Shaping an antibody Fv against the acetyltransferase YpeA

Our target is YpeA, an acetyltransferase from Escherichia coli. The site is a largely helical surface, bordered by strand and loop, where many glutamates lie among a few hydrophobic and basic side chains.

Here is the target: MEIRVFRQEDFEEVITLWERCDLLRPWNDPEMDIERKMNHDVSLFLVAEVNGDVVGTVMGGYDGHRGSAYYLGVHPEFRGRGIANALLNRLEKKLIARGCPKIQINVPEDNDMVLGMYERLGYEHADVLSLGKRLIEDEEY

And here is the starting Fv: VH: QVQLVQSGAEVKKPGASVKVSCKAFGYIFIYDPMHWVRQAPGQGLEWVGWIDPENGDTNYAQKFQGRVTMTRDTSISTAYMELSRLRSDDTAVYYCARNYMGWGAMDIWGQGTMVTVSS VL: DIQMTQSPSSVSASVGDRVTIACRASESVRFFLNWYQQRPGKAPQLLIYAASNLLSGVPSRFSGSGSGTDFTLTINSLQPEDFATYYCQQVGKSPQTFGGGTKLEIK

Computed backbone of the complex, before any changes:
């Protein structure tokens, strides 16, 4: 297993992986999300590769204040091998190297397994409300 | 400002090797992949491969697999391309070029290094 | 490997003319197509990335269009500095490949 930065040649394979991981939503166009990331900074957009195949992703970010992670996913046939942990550990190291003091993650309320994973990695519940506002409408995917 | 400075022209005999250097200035060297592209006299552009300076990973065009080696020294922000078992048809200008963001385009190019292979 | 076919291989034009250069990929590269300008004796310079996005500092008389297999670079109102060789490049699949070039000559 190798963890590396996303390359443009991975574009379609990553979207296919996100479909397999049930990470796609009708209000977010995954092609547009990758294009926006490619126009911003891909150095924190990580993929896990096994035998030449992309089997995991994390779309990491740093806005100068906080780190973030989106689109964390591992191919169903490759789960249980520590790939998600490896992706997050690499992202955290890269964020630390940039001087990022804290990473913040949003996790769906009903995903106890993912919450448990983050807790084992030292993540704590933030006593805040998360509010969002759509600024640009994507075409429905 | 941001620039790539390459080593000087080289004249080699068939069967020899050449190593071209490319020193980066004005940006963080390990953040962007480095491409190598060549151009034979009067001909078009040909992609040789790229290196990720952070970890040293490489991707070579199949045509050069087994003859090209790309390396880097992050302490001096320098990428290298070595081409072995030189032939007369390896005569070209060799460019290094920086990868533009996540797009695989090449926004900053070195000045080029002429490599002449002749008997 | 994806073959990139540029046409025409050369074109003669006058200052003020509109010129269109075509690039065709042997299979789809989606929008992963770049355009470069190369003046004699100089390194190439990036003009357009992702088929249609002008690099900052490139004059607005340059435009790119297309997706999939068929792409076009257009120069509206040629200037003296535009006489150069132009290359397309696909980056959708490794190995990255360039078109054969289009030489734009004054006349």
């Amino acid at each position: 297993m190798e963890i590396r930065v996303f390359r443009q040649e991975d574009f379609e394979e990553v979207i296919t992986l996100w479909e397999r991981c049930d990470l796609l939503r009708p209000w977010n166009d995954p092609e547009m999300d990758i294009e926006r990331k490619m126009n911003h900074d891909v150095s924190l957009f990580l993929v896990a590769e096994v035998n030449g195949d992309v089997v995991g992703t994390v779309m990491g970010g740093y806005d100068g204040h906080r780190g973030s992670a989106y689109y964390l996913g591992v191919h169903p046939e490759f789960r249980g091998r520590g790939i998600a942990n490896a992706l997050l550990n690499r992202l955290e190291k890269k964020l630390i190297a940039r001087g990022c003091p804290k990473i913040q993650i949003n996790v769906p309320e009903d995903n106890d397994m993912v919450l448990g994973m983050y807790e084992r990695l030292g993540y704590e519940h933030a006593d805040v409300l998360s509010l969002g506002k759509r600024l640009i409408e994507d075409e429905e995917y | 400002q941001v620039q790539l400075v390459q080593s000087g022209a080289e004249v080699k005999k068939p069967g020899a090797s050449v190593k071209v250097s490319c020193k980066a200035f004005g940006y963080i060297f390990i953040y962007d992949p480095m491409h190598w592209v060549r151009q034979a006299p009067g001909q078009g552009l040909e992609w040789v491969g790229w290196i990720d300076p952070e970890n040293g990973d490489t991707n070579y065009a199949q045509k050069f697999q087994g003859r090209v080696t790309m390396t880097r020294d992050t302490s001096i922000s320098t990428a290298y391309m070595e081409l072995s078992r030189l032939r007369s048809d390896d005569t070209a200008v060799y460019y290094c070029a920086r990868n533009y963001m996540g797009w695989g385009a090449m926004d900053i190019w070195g000045q080029g290094t002429m490599v002449t292979v002749s008997s | 490997d994806i073959q990139m076919t540029q046409s025409p291989s050369s074109v003669s034009a006058s200052v003020g003319d509109r010129v269109t250069i075509a690039c065709r990929a042997s299979e789809s590269v989606r929008f992963f197509l770049n355009w470069y300008q190369q003046r004699p004796g100089k390194a190439p310079q990036l003009l357009i990335y992702a088929a249609s996005n002008l690099l900052s500092g490139v004059p607005s008389r340059f435009s790119g269009s297309g997706s999939g297999t068929d792409f076009t670079l257009t120069i509206n109102s040629l200037q003296p500095e535009d006489f150069a060789t132009y290359y397309c490049q696909q980056v959708g699949k490794s190995p990255q490949t360039f078109g054969g070039g289009t030489k734009l000559e004054i006349k």

Every structure is a computed model, and every effect on binding is predicted by evaluating those models rather than measured. Binder residues carry VH or VL and are numbered sequentially along each chain; all other residues belong to the target. We compare each mutant with the reference, the best design so far.

1. We begin with VH Y31D and M101G plus VL F31I and V91T, a mutant far less likely to bind, by the model. In the reference, VH M101 lies against target N39 and H40, VL F31 against F11 and E35, and VL V91 against Q8, while VH Y31 grazes R98. Lost packing may contribute, but the mutant cannot be placed reliably, and we cannot single out one mutation.

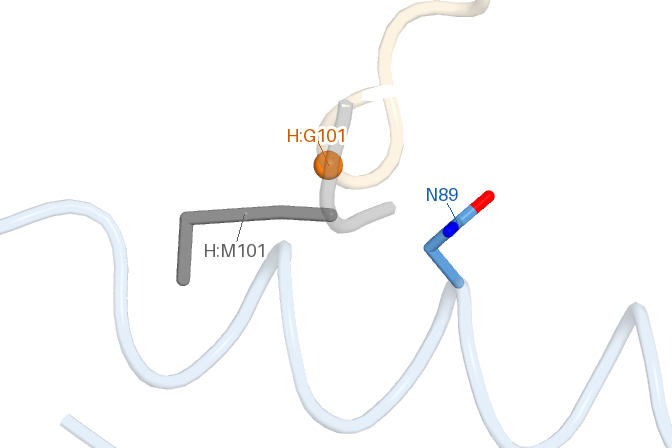
VH M101G near target N89, with the old binder overlaid on the new pose, the old side chain gray, the new residue orange and the target blue. The close-ups each come from a single predicted structure, whose polar contacts are dashed; some don't hold up in repeat predictions, and the text doesn't count them.

2. VL V91T alone, in CDR-L3, makes binding less likely in the model. The valine rests on target Q8 and hydrogen-bonds to it through its backbone. Threonine has a similar shape, with a hydroxyl replacing a methyl, yet no dependable complex emerges, so contacts cannot explain the drop.

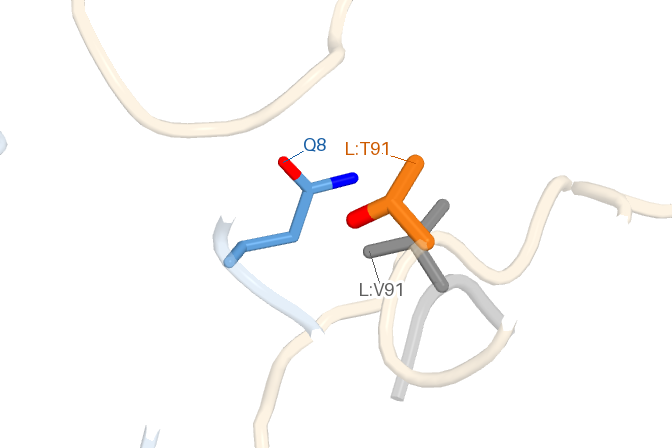
VL V91T beside target Q8.

3. VH P33L, in CDR-H1, leaves the predicted chance of binding about the same. Proline has no consistent partner, and the longer leucine only brushes target R7, apparently too lightly to matter. We keep the starting design.

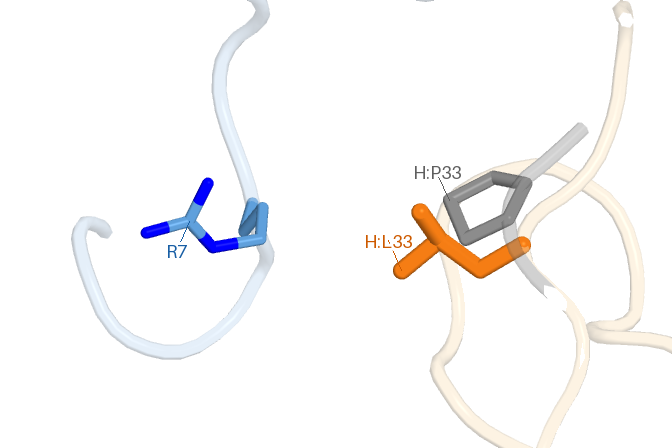
VH P33L beside target R7.

4. Now take VH D57R with VL R30H, F31N and V91S: the model finds binding far less likely. VH D57 sits near the like-charged target E2, so arginine might suit it. But VL R30 forms salt bridges with E12 and E31, which a shorter, mostly neutral histidine would struggle to keep, and VL F31 and V91 give up hydrophobic packing surface. With the new pose uncertain, these remain inferences.

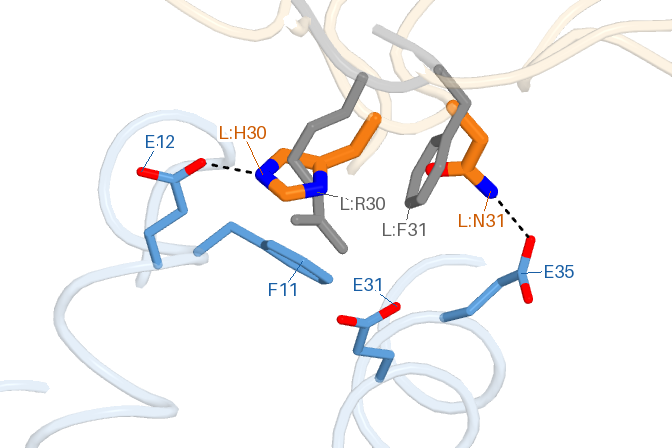
VL R30H and F31N with target F11, E12, E31 and E35.

5. Combining VH Y31W, D57Y and W103L with VL G92H gives a mutant predicted to be far less likely to bind. Of the replaced residues, VH W103 in CDR-H3 is the most engaged, covering target E35, M38 and N39 and hydrogen-bonding to N39 and the M38 backbone. Leucine has neither its broad ring nor its NH donor. That is a plausible cause, though it is not isolated and we have no trustworthy pose.

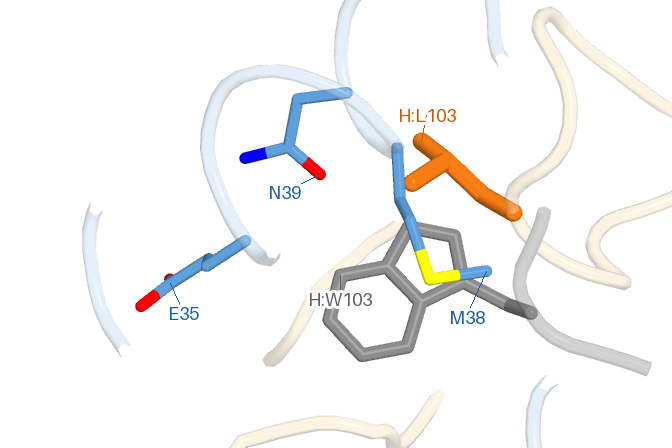
VH W103L with target E35, M38 and N39.

6. VL F31K together with V91T is slightly more likely to bind, by the model. In CDR-L1, VL K31 trades the ring's packing on target F11 and E35 for a salt bridge with E35. VL T91 keeps valine's contacts with Q8. Since the threonine alone fares worse, lysine makes the difference in this pair, probably by complementing the acidic helix. Both mutations enter the reference.

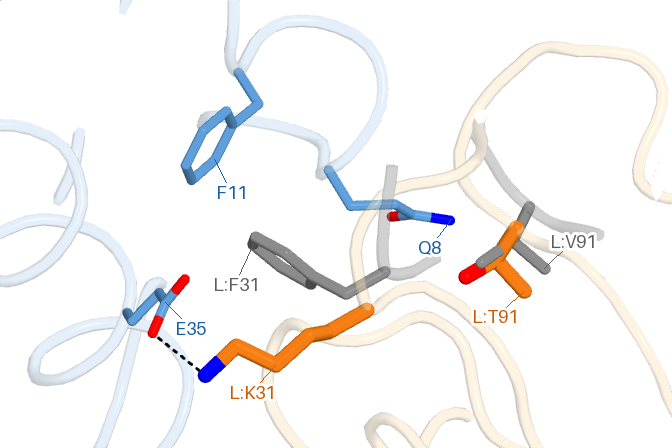
VL V91T and F31K with target Q8, F11 and E35.

7. With VH Y31D and M101Q plus VL G92Y and Q96R, predicted binding becomes far less likely. VH M101, which leans on target N39, turns polar, while VL G92 and Q96, both at the edge of E9, grow larger. Poorer packing or crowding could be responsible, but the model settles on no clear arrangement.

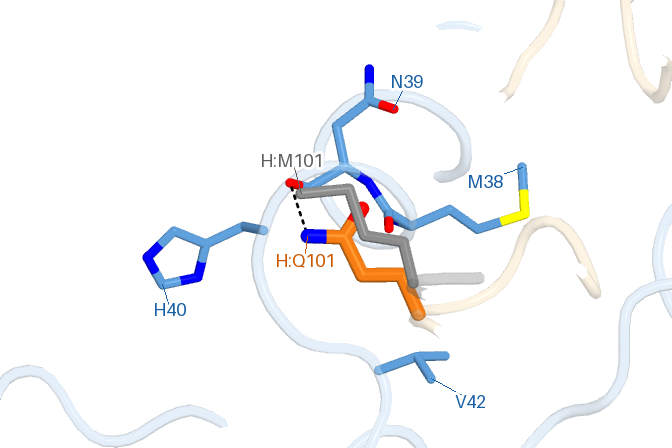
VH M101Q with target M38, N39, H40 and V42.

8. VH Y31E with VL T91N comes out about as likely to bind as the reference in the model. VL N91 preserves the packing and backbone hydrogen bond at target Q8, and VH E31 loses tyrosine's faint touch on R98. Elsewhere, VH N55 and VL Q96 gain hydrogen bonds to E2 and E9, while VL R30 lets go of E12. These shifts may cancel, and the reference stays.

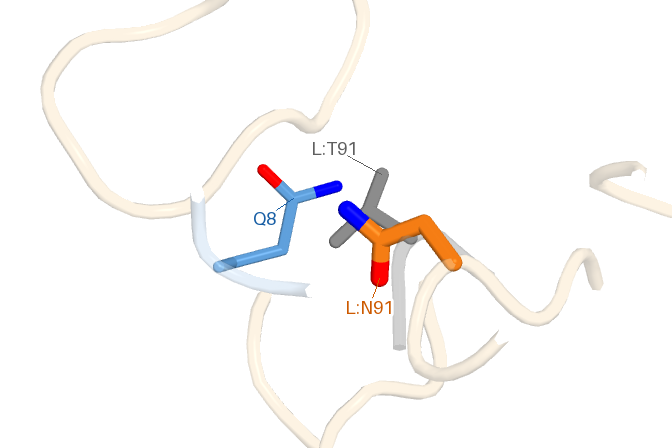
VL T91N beside target Q8.

9. Next come VH W50Q and VL R30Y, T91Q and Q96R, which the model judges far less likely to bind. They remove the VH W50 ring from target R7 and the VL R30 charge from E12 and E31, and lengthen two CDR-L3 side chains near Q8 and E9. Any of these could hurt, and the modelled complex is too uncertain to tell us which.

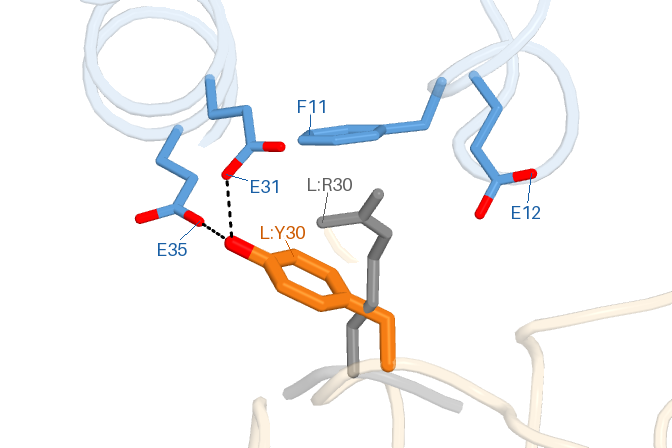
VL R30Y with target F11, E12, E31 and E35.

10. VH Y31E, W50E and M101F with VL K93H leave the modelled likelihood of binding essentially unchanged. VH F101 rests on target N39 as methionine does, and VL H93, like lysine, only skims E9. VH E50 gives up packing on R7 and brings negative charge near E9. Perhaps in compensation, VH N59 meets R7, VH E54 pairs with R98, and VH D57 no longer crowds E2. We carry none of this forward.

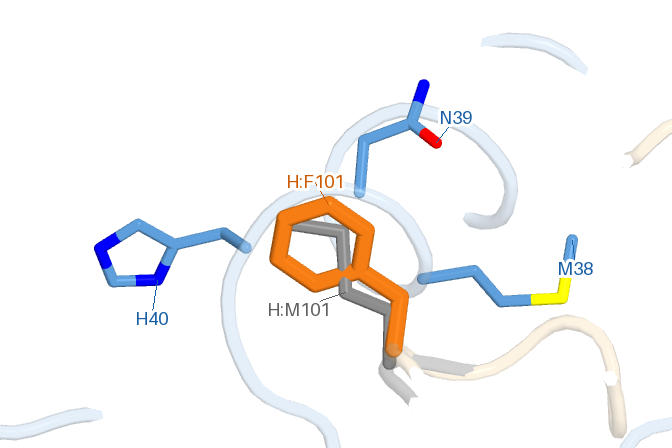
VH M101F with target M38, N39 and H40.

11. The single mutation VL R30A is less likely to bind, by the model. Arginine lies along target F11 and E12 and forms salt bridges with E12 and E31; alanine scarcely reaches E12. Added packing of VL K31 on E35 does not make up for it. This clean comparison suggests that the position needs reach and positive charge.

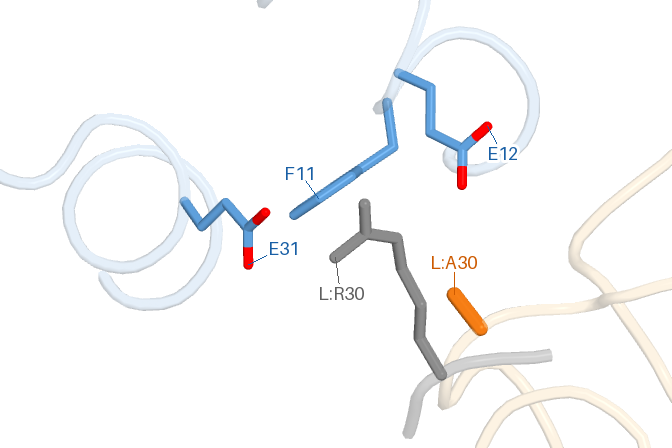
VL R30A with target F11, E12 and E31.

12. VH G104T, in CDR-H3, makes predicted binding slightly more likely. Glycine hardly meets target Q8, whereas threonine packs against it, bonds to it through the backbone and adds a hydrogen bond to E9. VL T91 swaps its packing on Q8 for another hydrogen bond, and VL F32 loses contact with M38, which may limit the gain. This becomes the reference.

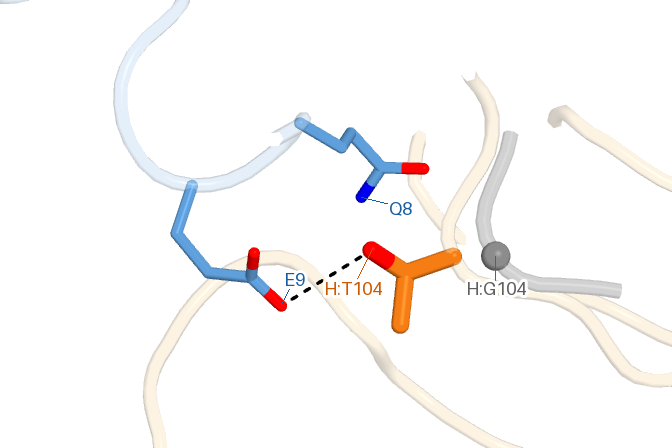
VH G104T with target Q8 and E9.

13. For VH D32S and T104G with VL T91V and P95D, the model says binding is far less likely. The two reversions remove threonines that hydrogen-bond around target Q8 and E9. VH D32 and VL P95 have no regular target contact, but may support their loops, and the new aspartate adds negative charge to a binder facing an acidic site. No reliable pose is available to test these ideas.

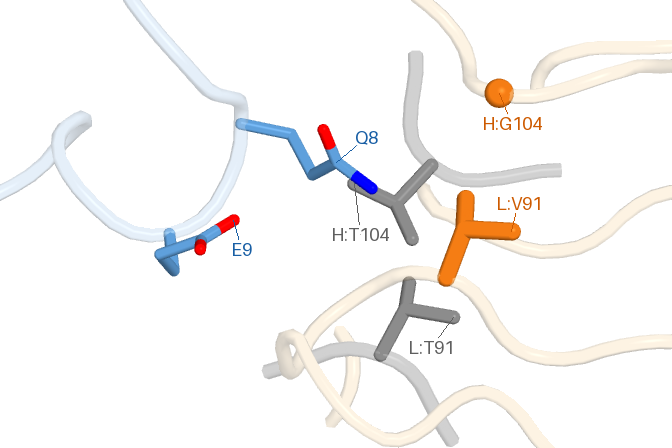
VL T91V and VH T104G with target Q8 and E9.

14. Pairing VH W103I with VL R30Y makes binding far less likely in the model. Isoleucine cannot reproduce the tryptophan's hydrogen bond to target N39 or its broad cover of E35 and M38, and tyrosine cannot form salt bridges with E12 and E31. The mutant finds no convincing placement, possibly because both chains lose an anchor at once.

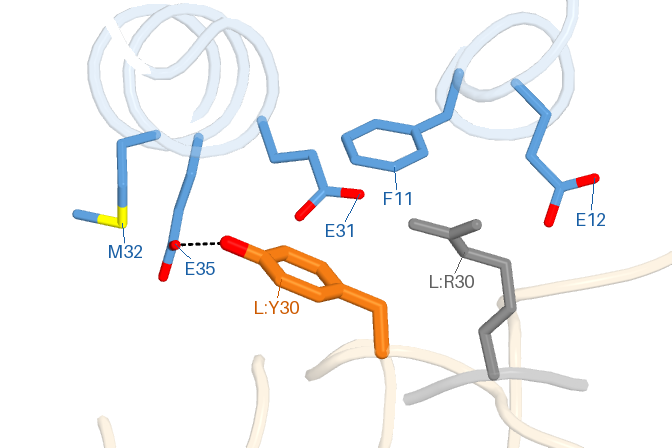
VL R30Y with target F11, E12, E31, M32 and E35.

15. VH Y31D with VL Q96R is predicted to be less likely to bind. In this reference VH Y31 lies against target R98, which aspartate only grazes. VL R96 does gain a salt bridge with E9, but VH T104 loses its bond to E9, VL R30 its bridge to E31, and VH M101 its contact with H40. The new charge pair apparently cannot repay those losses.

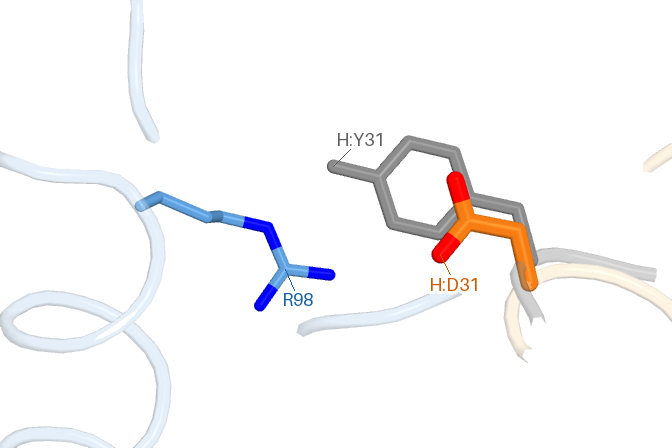
VH Y31D beside target R98.

16. VL Q96L is slightly more likely to bind, by the model. Glutamine is marginally in touch with target E9, and leucine has no consistent contact here. The benefit may be indirect: VH D57 gains a salt bridge with R7, although VH T104 loses its hydrogen bond to E9. The leucine joins the reference.

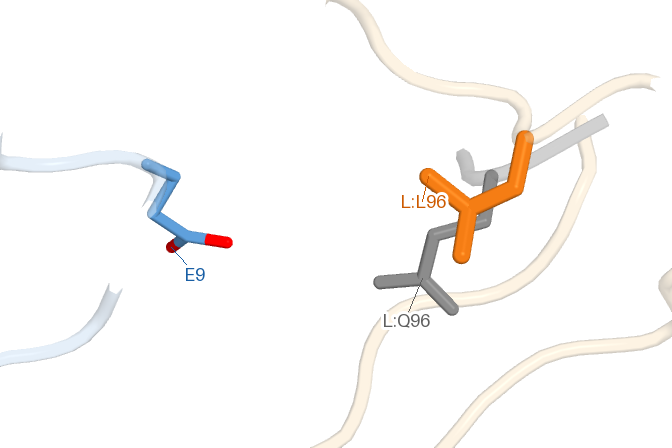
VL Q96L near target E9.

17. VH D57E, in CDR-H2, makes little difference to the predicted chance of binding. The longer acid keeps the salt bridge with target R7 and avoids the close approach to E2, but VH N55 loses its hydrogen bond to E2. It looks like an even trade, and aspartate stays.

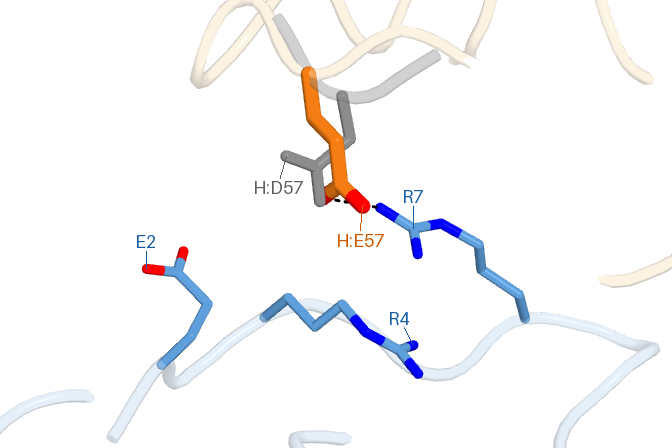
VH D57E with target E2, R4 and R7.

18. VH D57N, M101L and T104G with VL T91V give a mutant the model finds less likely to bind. VH N57 hydrogen-bonds to target E2, but the salt bridges from VH D57 and D52 to R7 both disappear. VH L101 reaches N39 but not H40, VH G104 largely releases Q8, and VL V91 exchanges a hydrogen bond to Q8 for packing. The lost polar contacts may add up, though their shares are unknown.

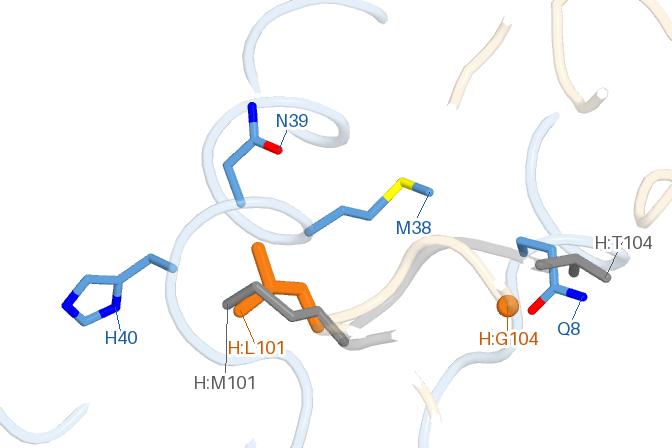
VH M101L and T104G with target Q8, M38, N39 and H40.

19. VH P33L and T104G with VL N53S and G92L make binding slightly more likely, by the model. VH L33 now rests on target R7 and VL L92 on F11, where proline and glycine make no stable contact. VH G104 loosens the hold on Q8, while VH W50 and N59 gain hydrogen bonds to E9. VL S53 stays off the interface. The new contacts plausibly outweigh the losses, and all four mutations are kept as a group.

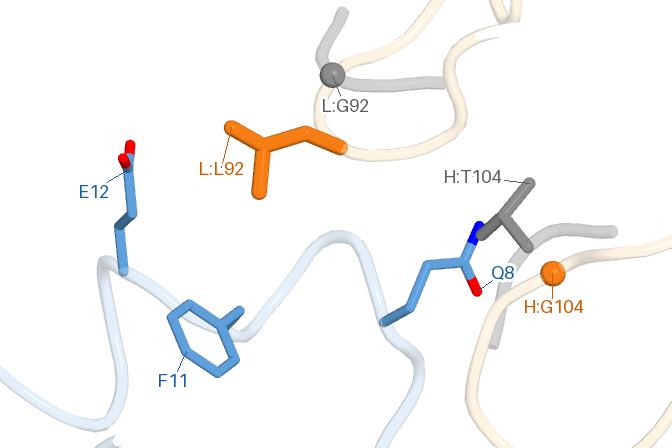
VL G92L and VH T104G with target Q8, F11 and E12.

That mutant is our best design overall: VH: QVQLVQSGAEVKKPGASVKVSCKAFGYIFIYDLMHWVRQAPGQGLEWVGWIDPENGDTNYAQKFQGRVTMTRDTSISTAYMELSRLRSDDTAVYYCARNYMGWGAMDIWGQGTMVTVSS VL: DIQMTQSPSSVSASVGDRVTIACRASESVRKFLNWYQQRPGKAPQLLIYAASSLLSGVPSRFSGSGSGTDFTLTINSLQPEDFATYYCQQTLKSPLTFGGGTKLEIK

It differs from the start by VH P33L and VL F31K, N53S, V91T, G92L and Q96L. Each accepted step is slight, yet together they make it far more likely to bind, by the model. Confidence in its predicted interface is moderate.

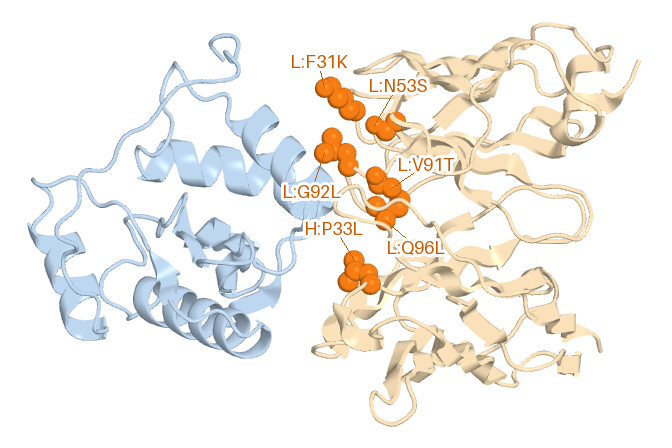
The whole final complex, with the target pale blue, the binder pale orange and side chains that differ from the start as orange spheres.

So what does this target want? Along its acidic helices, the predictions favor long, positive side chains: arginine at VL 30 for target E12 and E31, and lysine at VL 31 for E35, with VL K93 also reaching E12 in the final model. They favor hydrophobic cover nearby, with VL F32 and L92 on F11, VH W103 across E35 and M38 while bonding to N39, and a sizeable nonpolar residue at VH 101. Backbone hydrogen bonds run from VH G102 to M38 and from VL 91 to Q8, where threonine or asparagine serves alongside VL K31.

Around target R7, the favored design combines acids at VH 52 and 57 with packing from VH L33 and W50, while VH E54 pairs with K94. Target E9 takes hydrogen bonds from VH W50 and N59, with leucine beside it at VL 96.

The predictions argue against removing the arginine at VL 30. They also disfavor every mutant with an aliphatic residue at VH 103, glycine or glutamine at VH 101, or arginine at VL 96, though these appear only alongside other mutations. Even on this acidic surface, added positive charge seems favored only where it leaves the neighboring contacts intact.